# Fitting a minibinder around a tryptophan on a peptidase S12 domain protein

A tryptophan, carried on a loop between a serine and the rest of the chain's fold, was the most distinctive residue of this binding site. The site also held other aromatic side chains and several acidic ones. The target was a peptidase S12 Pab87-related C-terminal domain-containing protein from a Gammaproteobacteria bacterium, possibly just one domain of it, and the binder was a 66-residue minibinder. All structures and effects described here came from computation, and none was measured in an experiment.

Target sequence: MEQELRAVAKLSAEQLSRFAGAYEMPEYETFNVRVVGDYLEMASGSFDPPMMVLPKGSTEFFSVDDGEIVTFDVEGEEVLGFEVWSLRAERVRQ

Starting binder sequence: RFMSHEEIEKVLRERGISSIDDLLKKHPEVKTAEEFKKLLKKYGVDSSKINDRPVTFILKNHLKKQ

Here is the predicted structure of the unmutated complex.
């Protein structure tokens, strides 16, 4: 809304695919992240609707609805989790 | 810019409430995001800085546990 001027980085579908998967937010619920075209969709049972997030950089994204920043925690080639709203979700690996 | 979960909890701790979860436990009558926002405002959270999406997420998760 007020953030029409947000920078949008361009990531390929391959670059985006590394973030896809399930993430567990302690004391809350699982988020499911999937690639949709040039962005990520982040869904949870308590959302209506899911968050659409566009890349700002290689590991940082913003929500198109409200401008909230989602930062993925990457170590080497592994995506370990993400943070949004000062709440952390950990990648589910099994 | 919206307040984060942690920033909200800092305001609550100044009023003797240890966490958002504890606040909701003390107020079982709160069933909607609107009621939750009013409760937060009552405890000194600036309502213009409250983001509806995390508020709704937090409330729905709390209500599932009841």
């Amino acid at each position: 809304m007020e953030q029409e001027l947000r920078a949008v980085a361009k990531l390929s579908a391959e670059q985006l695919s590394r973030f896809a998967g399930a993430y567990e937010m302690p004391e809350y619920e699982t988020f499911n992240v999937r690639v949709v075209g040039d962005y990520l969709e982040m869904a949870s049972g308590s959302f209506d609707p899911p968050m659409m997030v566009l890349p700002k950089g290689s590991t940082e994204f913003f929500s198109v609805d409200d401008g909230e920043i989602v930062t993925f925690d990457v170590e080497g080639e592994e995506v370990l989790g993400f943070e949004v709203w000062s709440l952390r979700a950990e990648r589910v690996r099994q | 810019r919206f307040m984060s979960h942690e920033e909200i909890e800092k305001v609550l701790r100044e009023r003797g409430i240890s966490s958002i979860d504890d606040l909701l436990k003390k107020h079982p009558e709160v069933k909607t995001a609107e009621e939750f926002k009013k409760l937060l405002k009552k405890y000194g959270v600036d309502s213009s800085k409250i983001n509806d999406r995390p508020v709704t997420f937090i409330l729905k998760n709390h209500l599932k546990k009841q």

In the starting model, the binder's fourth helix lay across the site. Its Phe57 sat among the target's aromatic residues, Trp85 included, and its Arg53 reached the target's Asp65. Binder Asn51, in the preceding loop, met the target's Asp66 and Glu68, while the binder's N-terminal segment ran past Trp85, Ser86 and Leu87. Each trial made one swap in the incumbent, the best design up to that point, and was judged against it.

## Trial 1: S4D

S4D was predicted to be harmless, with no real gain either. Ser4, in the binder's N-terminal loop, had formed a hydrogen bond with target Ser86. Aspartate kept that bond and also rested against target Trp85 and Ser86. Either small polar residue seemed adequate, and the incumbent kept its serine.

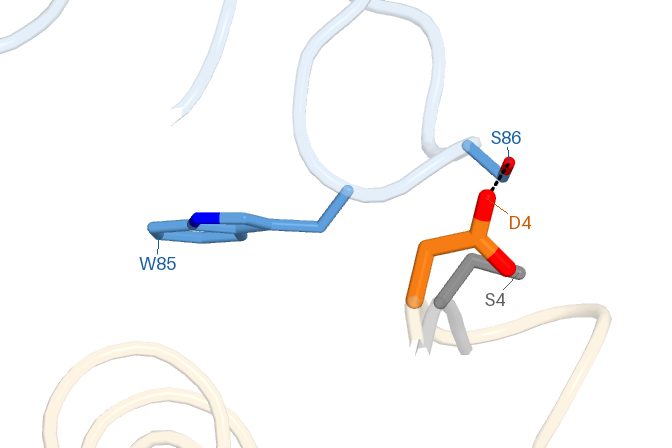
The S4D swap beside target Trp85 and Ser86, with the old side chain in gray, the new one in orange and target residues in blue. Each close-up shows one of several predicted models, with close polar atoms joined by dashes; a bond that most other predictions lack is treated as absent in the text.

## Trial 2: F57Q

F57Q was predicted to impair binding severely. From helix 4, binder Phe57 had nestled among target Met25, Tyr28, Glu29, Phe31, Ser46, Phe47 and Trp85. With glutamine, the binder could not be placed reliably. A flexible, polar amide was probably a poor substitute for a flat hydrophobic ring in such aromatic surroundings.

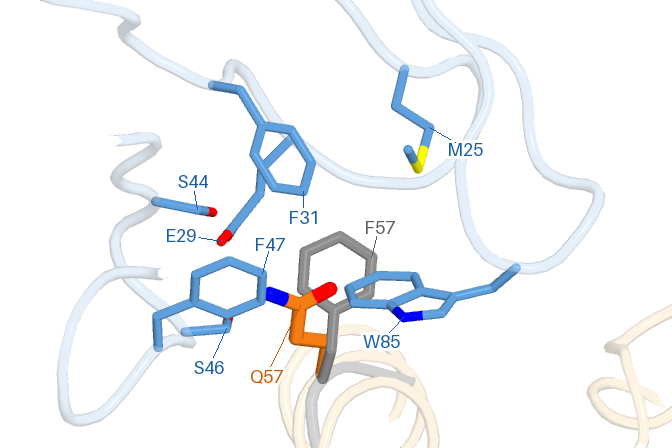
F57Q laid onto the earlier pose, with target Met25, Phe31, Phe47 and Trp85.

## Trial 3: N51K

The prediction for N51K was strongly harmful. The binder's loop residue Asn51 had made hydrogen bonds to target Asp66 and Glu68, whereas the lysine variant yielded no trustworthy model of the complex. Although lysine's charge complements both acids, its long side chain may have overshot partners that a short amide reached neatly.

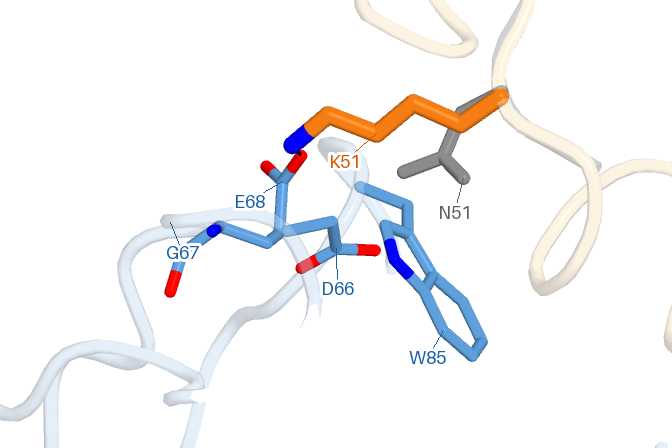
N51K near target Asp66, Glu68 and Trp85.

## Trial 4: R53L

R53L was also predicted to be very harmful. Arg53, on binder helix 4, had lain against target Phe47, Met51 and Trp85, hydrogen-bonded to the backbone of Pro49 and formed a salt bridge with Asp65. Leucine can supply hydrophobic contact but neither polar interaction, which may explain why the binder's placement became uncertain.

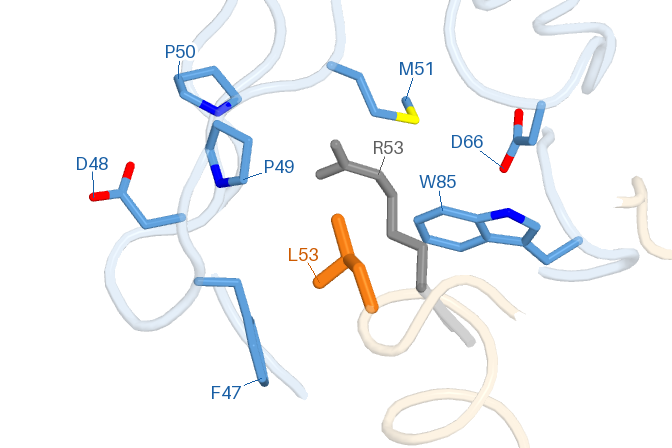
R53L among target Phe47, Pro49, Met51 and Trp85.

## Trial 5: K60Y

A large loss of binding was predicted for K60Y. Binder Lys60, farther along helix 4, had simply leaned on target Ser46, and the tyrosine variant had no dependable binding geometry. That modest contact did not explain so large an effect. Added bulk or the loss of positive charge near an acidic target could have contributed.

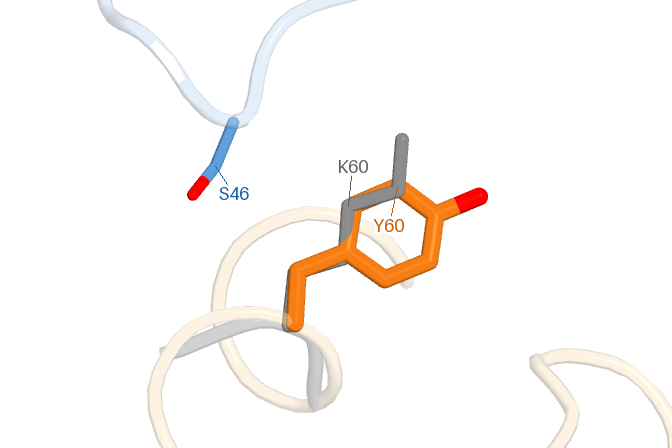
K60Y laid onto the earlier pose, next to target Ser46.

## Trial 6: N61R

N61R was predicted to impair binding. On binder helix 4, Asn61 had fitted against target Tyr28 and Glu29 and made a hydrogen bond to Ser46. With arginine, the modelled arrangement was unreliable. The nearby glutamate offered an opposite charge, but the space probably suited a compact side chain better.

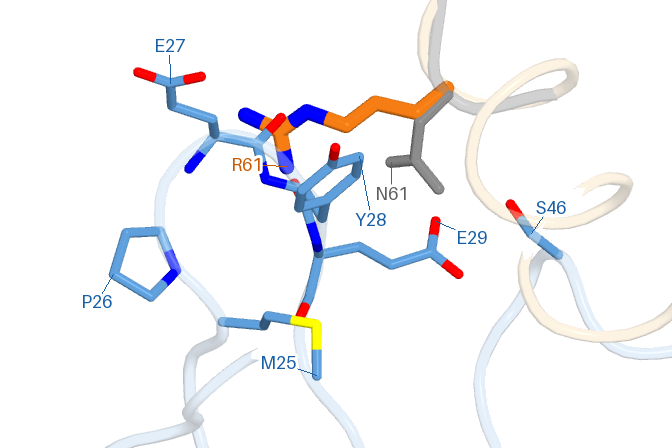
N61R laid onto the earlier pose, with target Glu27, Tyr28, Glu29 and Ser46.

## Trial 7: N51H

N51H was predicted to be highly harmful, and it left the complex poorly defined. Histidine can donate hydrogen bonds, but its larger ring presents them differently from the amide with which binder Asn51 met target Asp66 and Glu68. Together with the lysine result, this suggested that size and geometry mattered here.

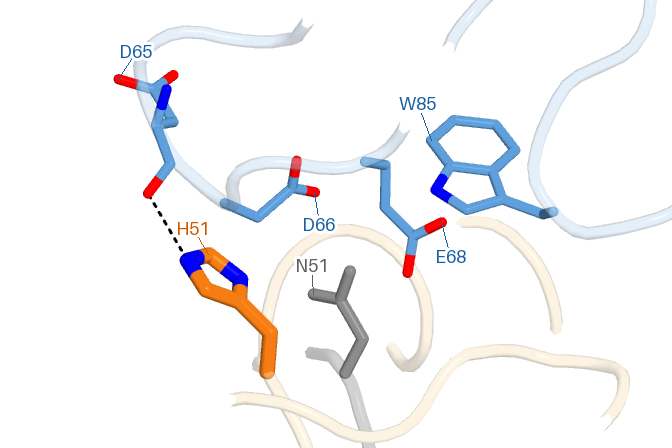
N51H facing target Asp65, Asp66 and Glu68.

## Trial 8: R53K

R53K was predicted to be harmful, though less so than the leucine swap, and no convincing bound position emerged. Lysine preserved the binder's positive charge but lacked arginine's broad guanidinium group, which can reach several acceptors at once. It probably could not serve both the target's Asp65 and its Pro49 backbone as Arg53 had.

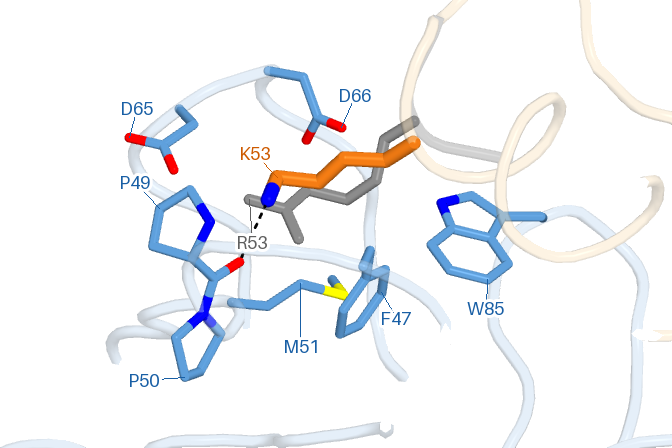
R53K with target Phe47, Pro49, Met51, Asp65 and Trp85.

## Trial 9: F2K

Predicted binding was impaired by F2K. Phe2, in the binder's N-terminal loop, had rested on target Glu68, and with lysine the docking was in doubt. A salt bridge was chemically possible, but exposed charge pairs often contribute little. The ring's broad contact surface may have been worth more. The starting design remained the incumbent.

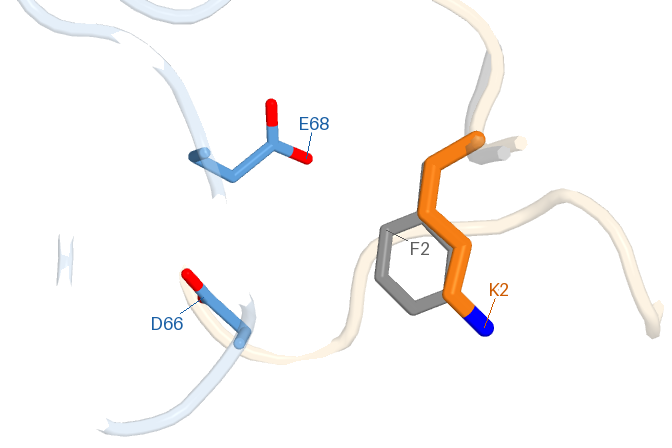
F2K laid onto the earlier pose, near target Asp66 and Glu68.

## Trial 10: H5K

H5K was predicted to leave binding essentially unchanged. His5, on binder helix 1, had hydrogen-bonded to target Tyr28, touched Leu87 and joined Trp85 through a hydrogen bond between the two backbones. Lysine lost the Tyr28 bond but kept the rest, suggesting that this bond was dispensable. The swap was not adopted.

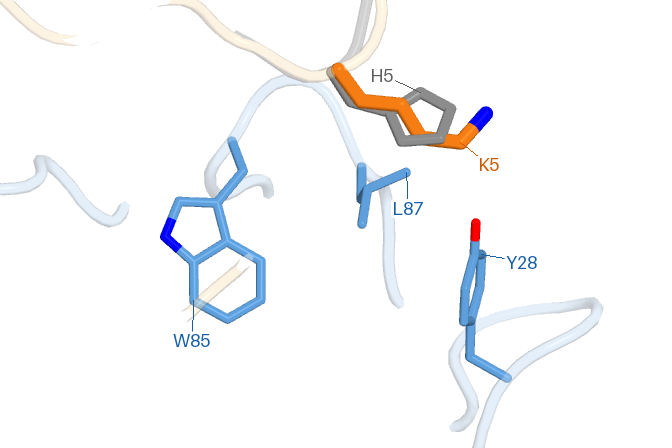
H5K beside target Tyr28, Trp85 and Leu87.

## Trial 11: I58L

I58L was predicted to improve binding, and the variant became the incumbent. On binder helix 4, Ile58 had touched target Tyr28, whereas leucine lay against Trp85. Moving the side chain's branch point outward may have allowed a better hydrophobic fit.

The whole binder also shifted, so the gain could not be assigned to that contact alone. Its Phe2 now met target Asp66, Ser4 met Glu68, and His5 made a backbone hydrogen bond to Glu68. In exchange, Ser4 gave up its bond to target Ser86, and His5 lost its Trp85 backbone bond and its Leu87 contact.

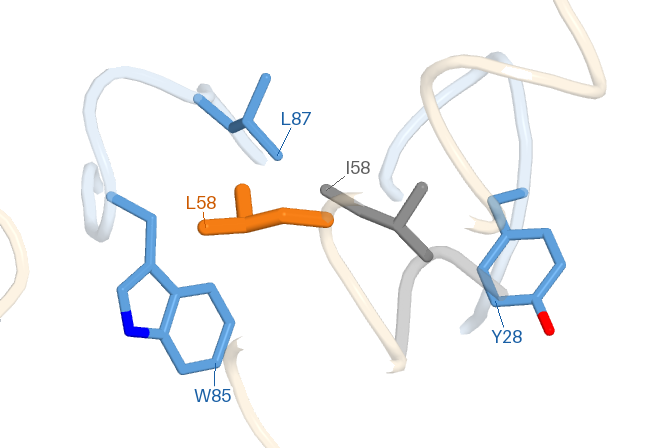
I58L with target Tyr28, Trp85 and Leu87.

## Trial 12: F2D

F2D was predicted to do great harm. In the new incumbent, binder Phe2 lay on target Asp66, and with aspartate no credible complex was obtained. The swap removed the ring and brought a negative charge toward an acidic loop. Since lysine had also fared poorly, lost contact surface was a plausible shared cause, with repulsion perhaps adding to it here.

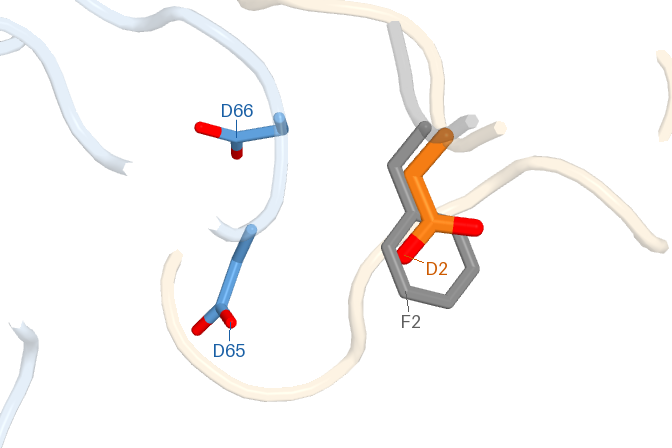
F2D near target Asp65 and Asp66.

## Trial 13: K60E

For K60E, the prediction was a severe impairment of binding. In the shifted arrangement, binder Lys60 had lain against target Tyr28, but glutamate only grazed Ser46. Both this swap and K60Y removed a long, flexible, positive side chain. Its reach and charge may have suited the target's acidic surface, although no salt bridge was seen from it.

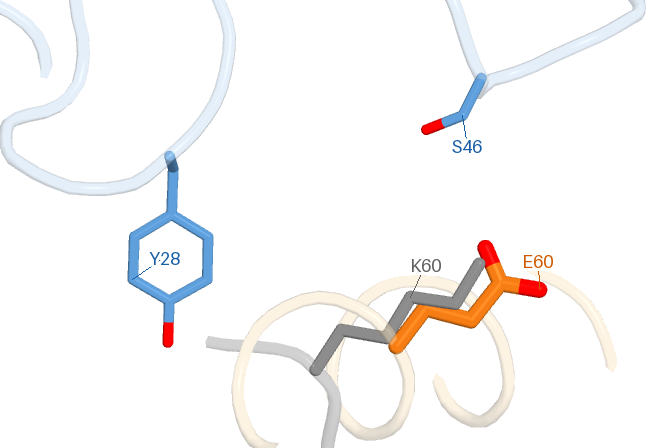
K60E with target Tyr28 and Ser46.

## Trial 14: R53N

R53N was predicted to be harmful. At binder position 53, asparagine kept the arginine's contact with target Phe47 and its hydrogen bond to the Pro49 backbone, but lost the salt bridge with Asp65. This pointed to a real contribution from the salt bridge, although the earlier lysine result indicated that charge alone was not enough.

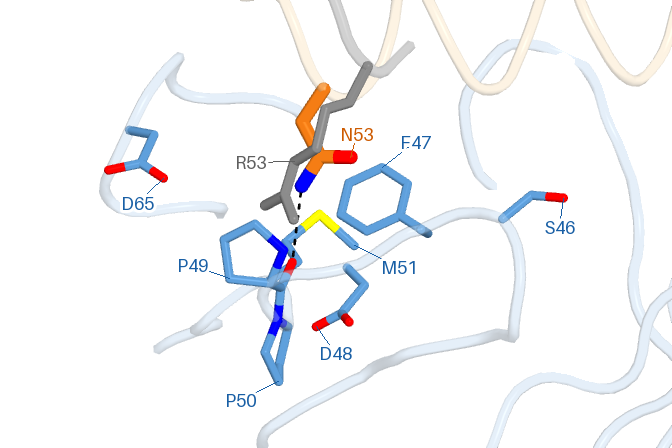
R53N among target Phe47, Pro49, Met51 and Asp65.

## Trial 15: N51E

N51E was predicted to impair binding. Binder Asn51 had been hydrogen-bonded to target Asp66, and glutamate instead put a negative charge close to both Asp65 and Asp66. Repulsion was the likely cost. Lysine and histidine had been even more damaging in the earlier incumbent, so the position appeared to favor a small, neutral donor specifically.

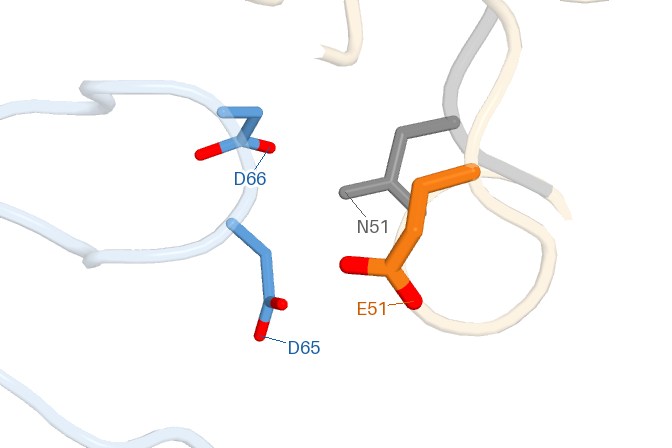
N51E facing target Asp65 and Asp66.

## Trial 16: H5V

H5V was predicted to be helpful, and it joined I58L in the incumbent. Binder His5 had touched target Trp85 and made a backbone hydrogen bond to Glu68. Valine restored the backbone pairing with Trp85 and the contact with Leu87, and added a backbone hydrogen bond to Ser86. A compact hydrophobic side chain plausibly suited Leu87 while letting the main chains approach.

The binder moved again. Its Phe2 traded target Asp66 for Glu68, Asn51 regained its bond to Glu68, and Glu6 made a backbone hydrogen bond to Ser86. Binder Ser4 left target Glu68, and binder Pro54 left Phe47.

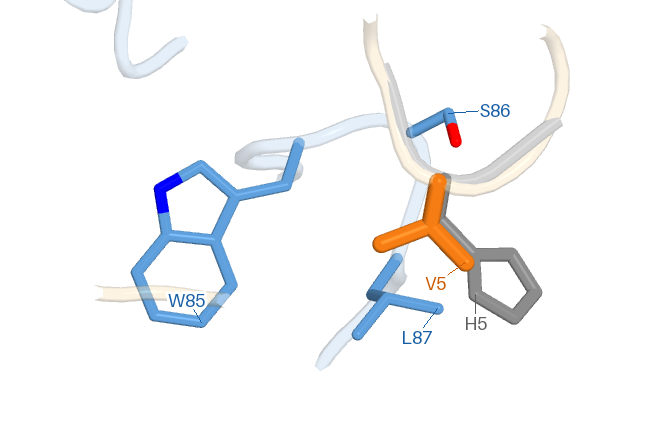
H5V beside target Trp85, Ser86 and Leu87, with the old binder laid onto the new pose.

## Trial 17: E6G

E6G was predicted to be very harmful. Glu6, on binder helix 1, had held target Ser86 through a backbone hydrogen bond, whereas glycine scarcely brushed Trp85 and Ser86. The binder also lost the Val5 bond to Ser86 and the Phe2 contact with Glu68. Glycine favors flexibility over helix formation, so it may have loosened the segment that presented these contacts.

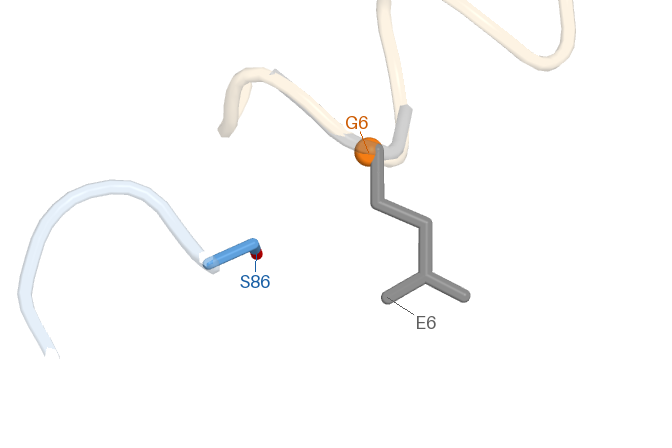
E6G next to target Ser86.

## Trial 18: R53I

A steep fall in predicted binding followed R53I, and the binder's position could no longer be trusted. Its Arg53 had again been touching target Phe47, Met51 and Trp85 while bonding to the Pro49 backbone and Asp65. Like leucine, isoleucine offered no polar group. The milder losses with lysine and asparagine suggested that retaining some polar character softened the penalty.

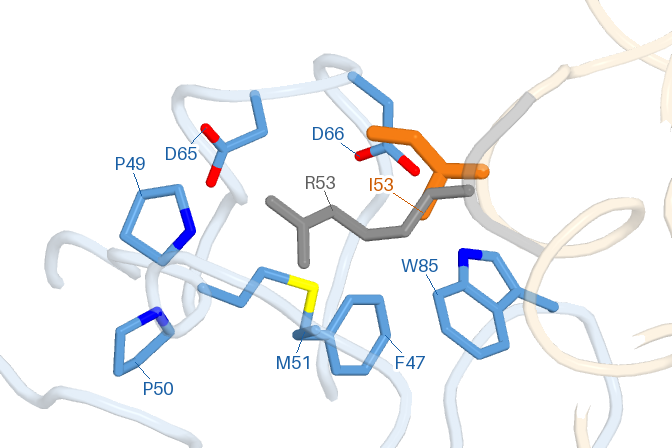
R53I with target Phe47, Pro49, Met51, Asp65 and Trp85.

## Trial 19: P54M

P54M was predicted to improve binding and was carried forward. On binder helix 4, both proline and methionine lay against target Trp85, but the longer, flexible methionine may have followed the indole ring more closely. Binder Asn51 gained a closer fit against target Glu68, while the Val5 bond to Ser86 and the Lys65 bond to the target's Glu27 backbone disappeared. These exchanges did not by themselves explain the gain.

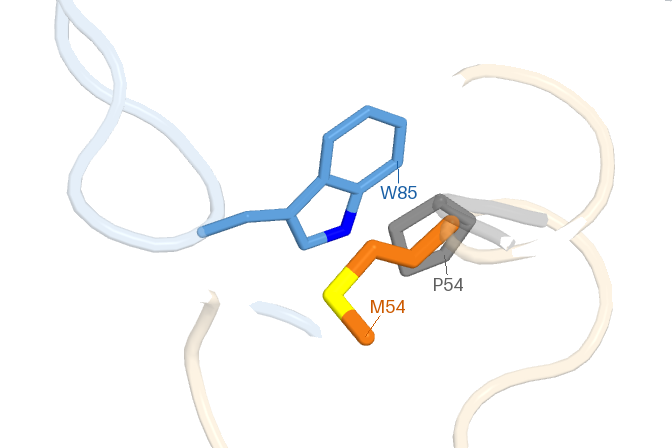
P54M against target Trp85.

## The final design

The best design overall carried H5V+P54M+I58L. It was predicted to bind far better than the starting design, and its interface was modelled with confidence. Binder Leu58 ended up against target Tyr28, so its earlier contact with Trp85 was not a lasting feature.

Final binder sequence: RFMSVEEIEKVLRERGISSIDDLLKKHPEVKTAEEFKKLLKKYGVDSSKINDRMVTFLLKNHLKKQ

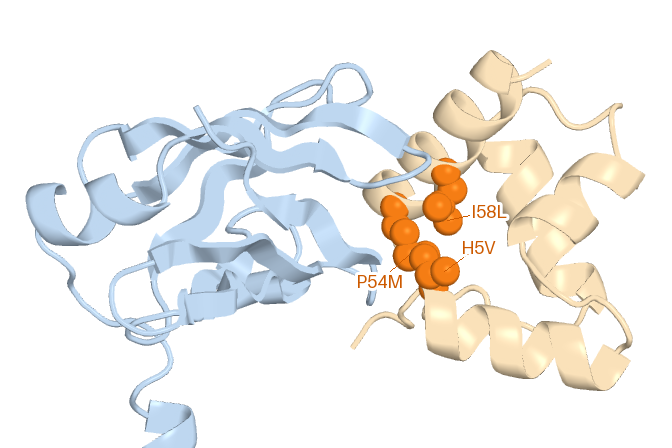
The whole final complex, with the target in pale blue, the binder in pale orange and the side chains that differ from the start as orange spheres.

## What this target wants from a binder

The predictions favored a hydrophobic center on binder helix 4. Phe57 filled the patch formed by target Met25, Tyr28, Phe31, Phe47 and Trp85, with methionine preferred at binder position 54 and leucine at 58. Arg53 combined nonpolar contact with bonds to target Asp65 and the Pro49 backbone, and no replacement tried matched it.

Around that center, the predictions favored short, neutral asparagines at binder positions 51 and 61, and lysine at 60. Binder Lys64 formed a salt bridge with target Glu29 but was never tested. At the binder's N terminus, they favored phenylalanine at 2, valine at 5 and glutamate at 6, with the backbone held close to target Trp85 and Ser86. Position 4 tolerated serine or aspartate in the starting design.

The predictions argued against glutamine at binder position 57, purely hydrophobic residues at 53, glycine at 6, and acidic residues at 2, 51 or 60. Adding positive charge at 2, 51 or 61 was also unfavorable, so on this acidic surface the shape and reach of a side chain appeared to matter alongside its charge.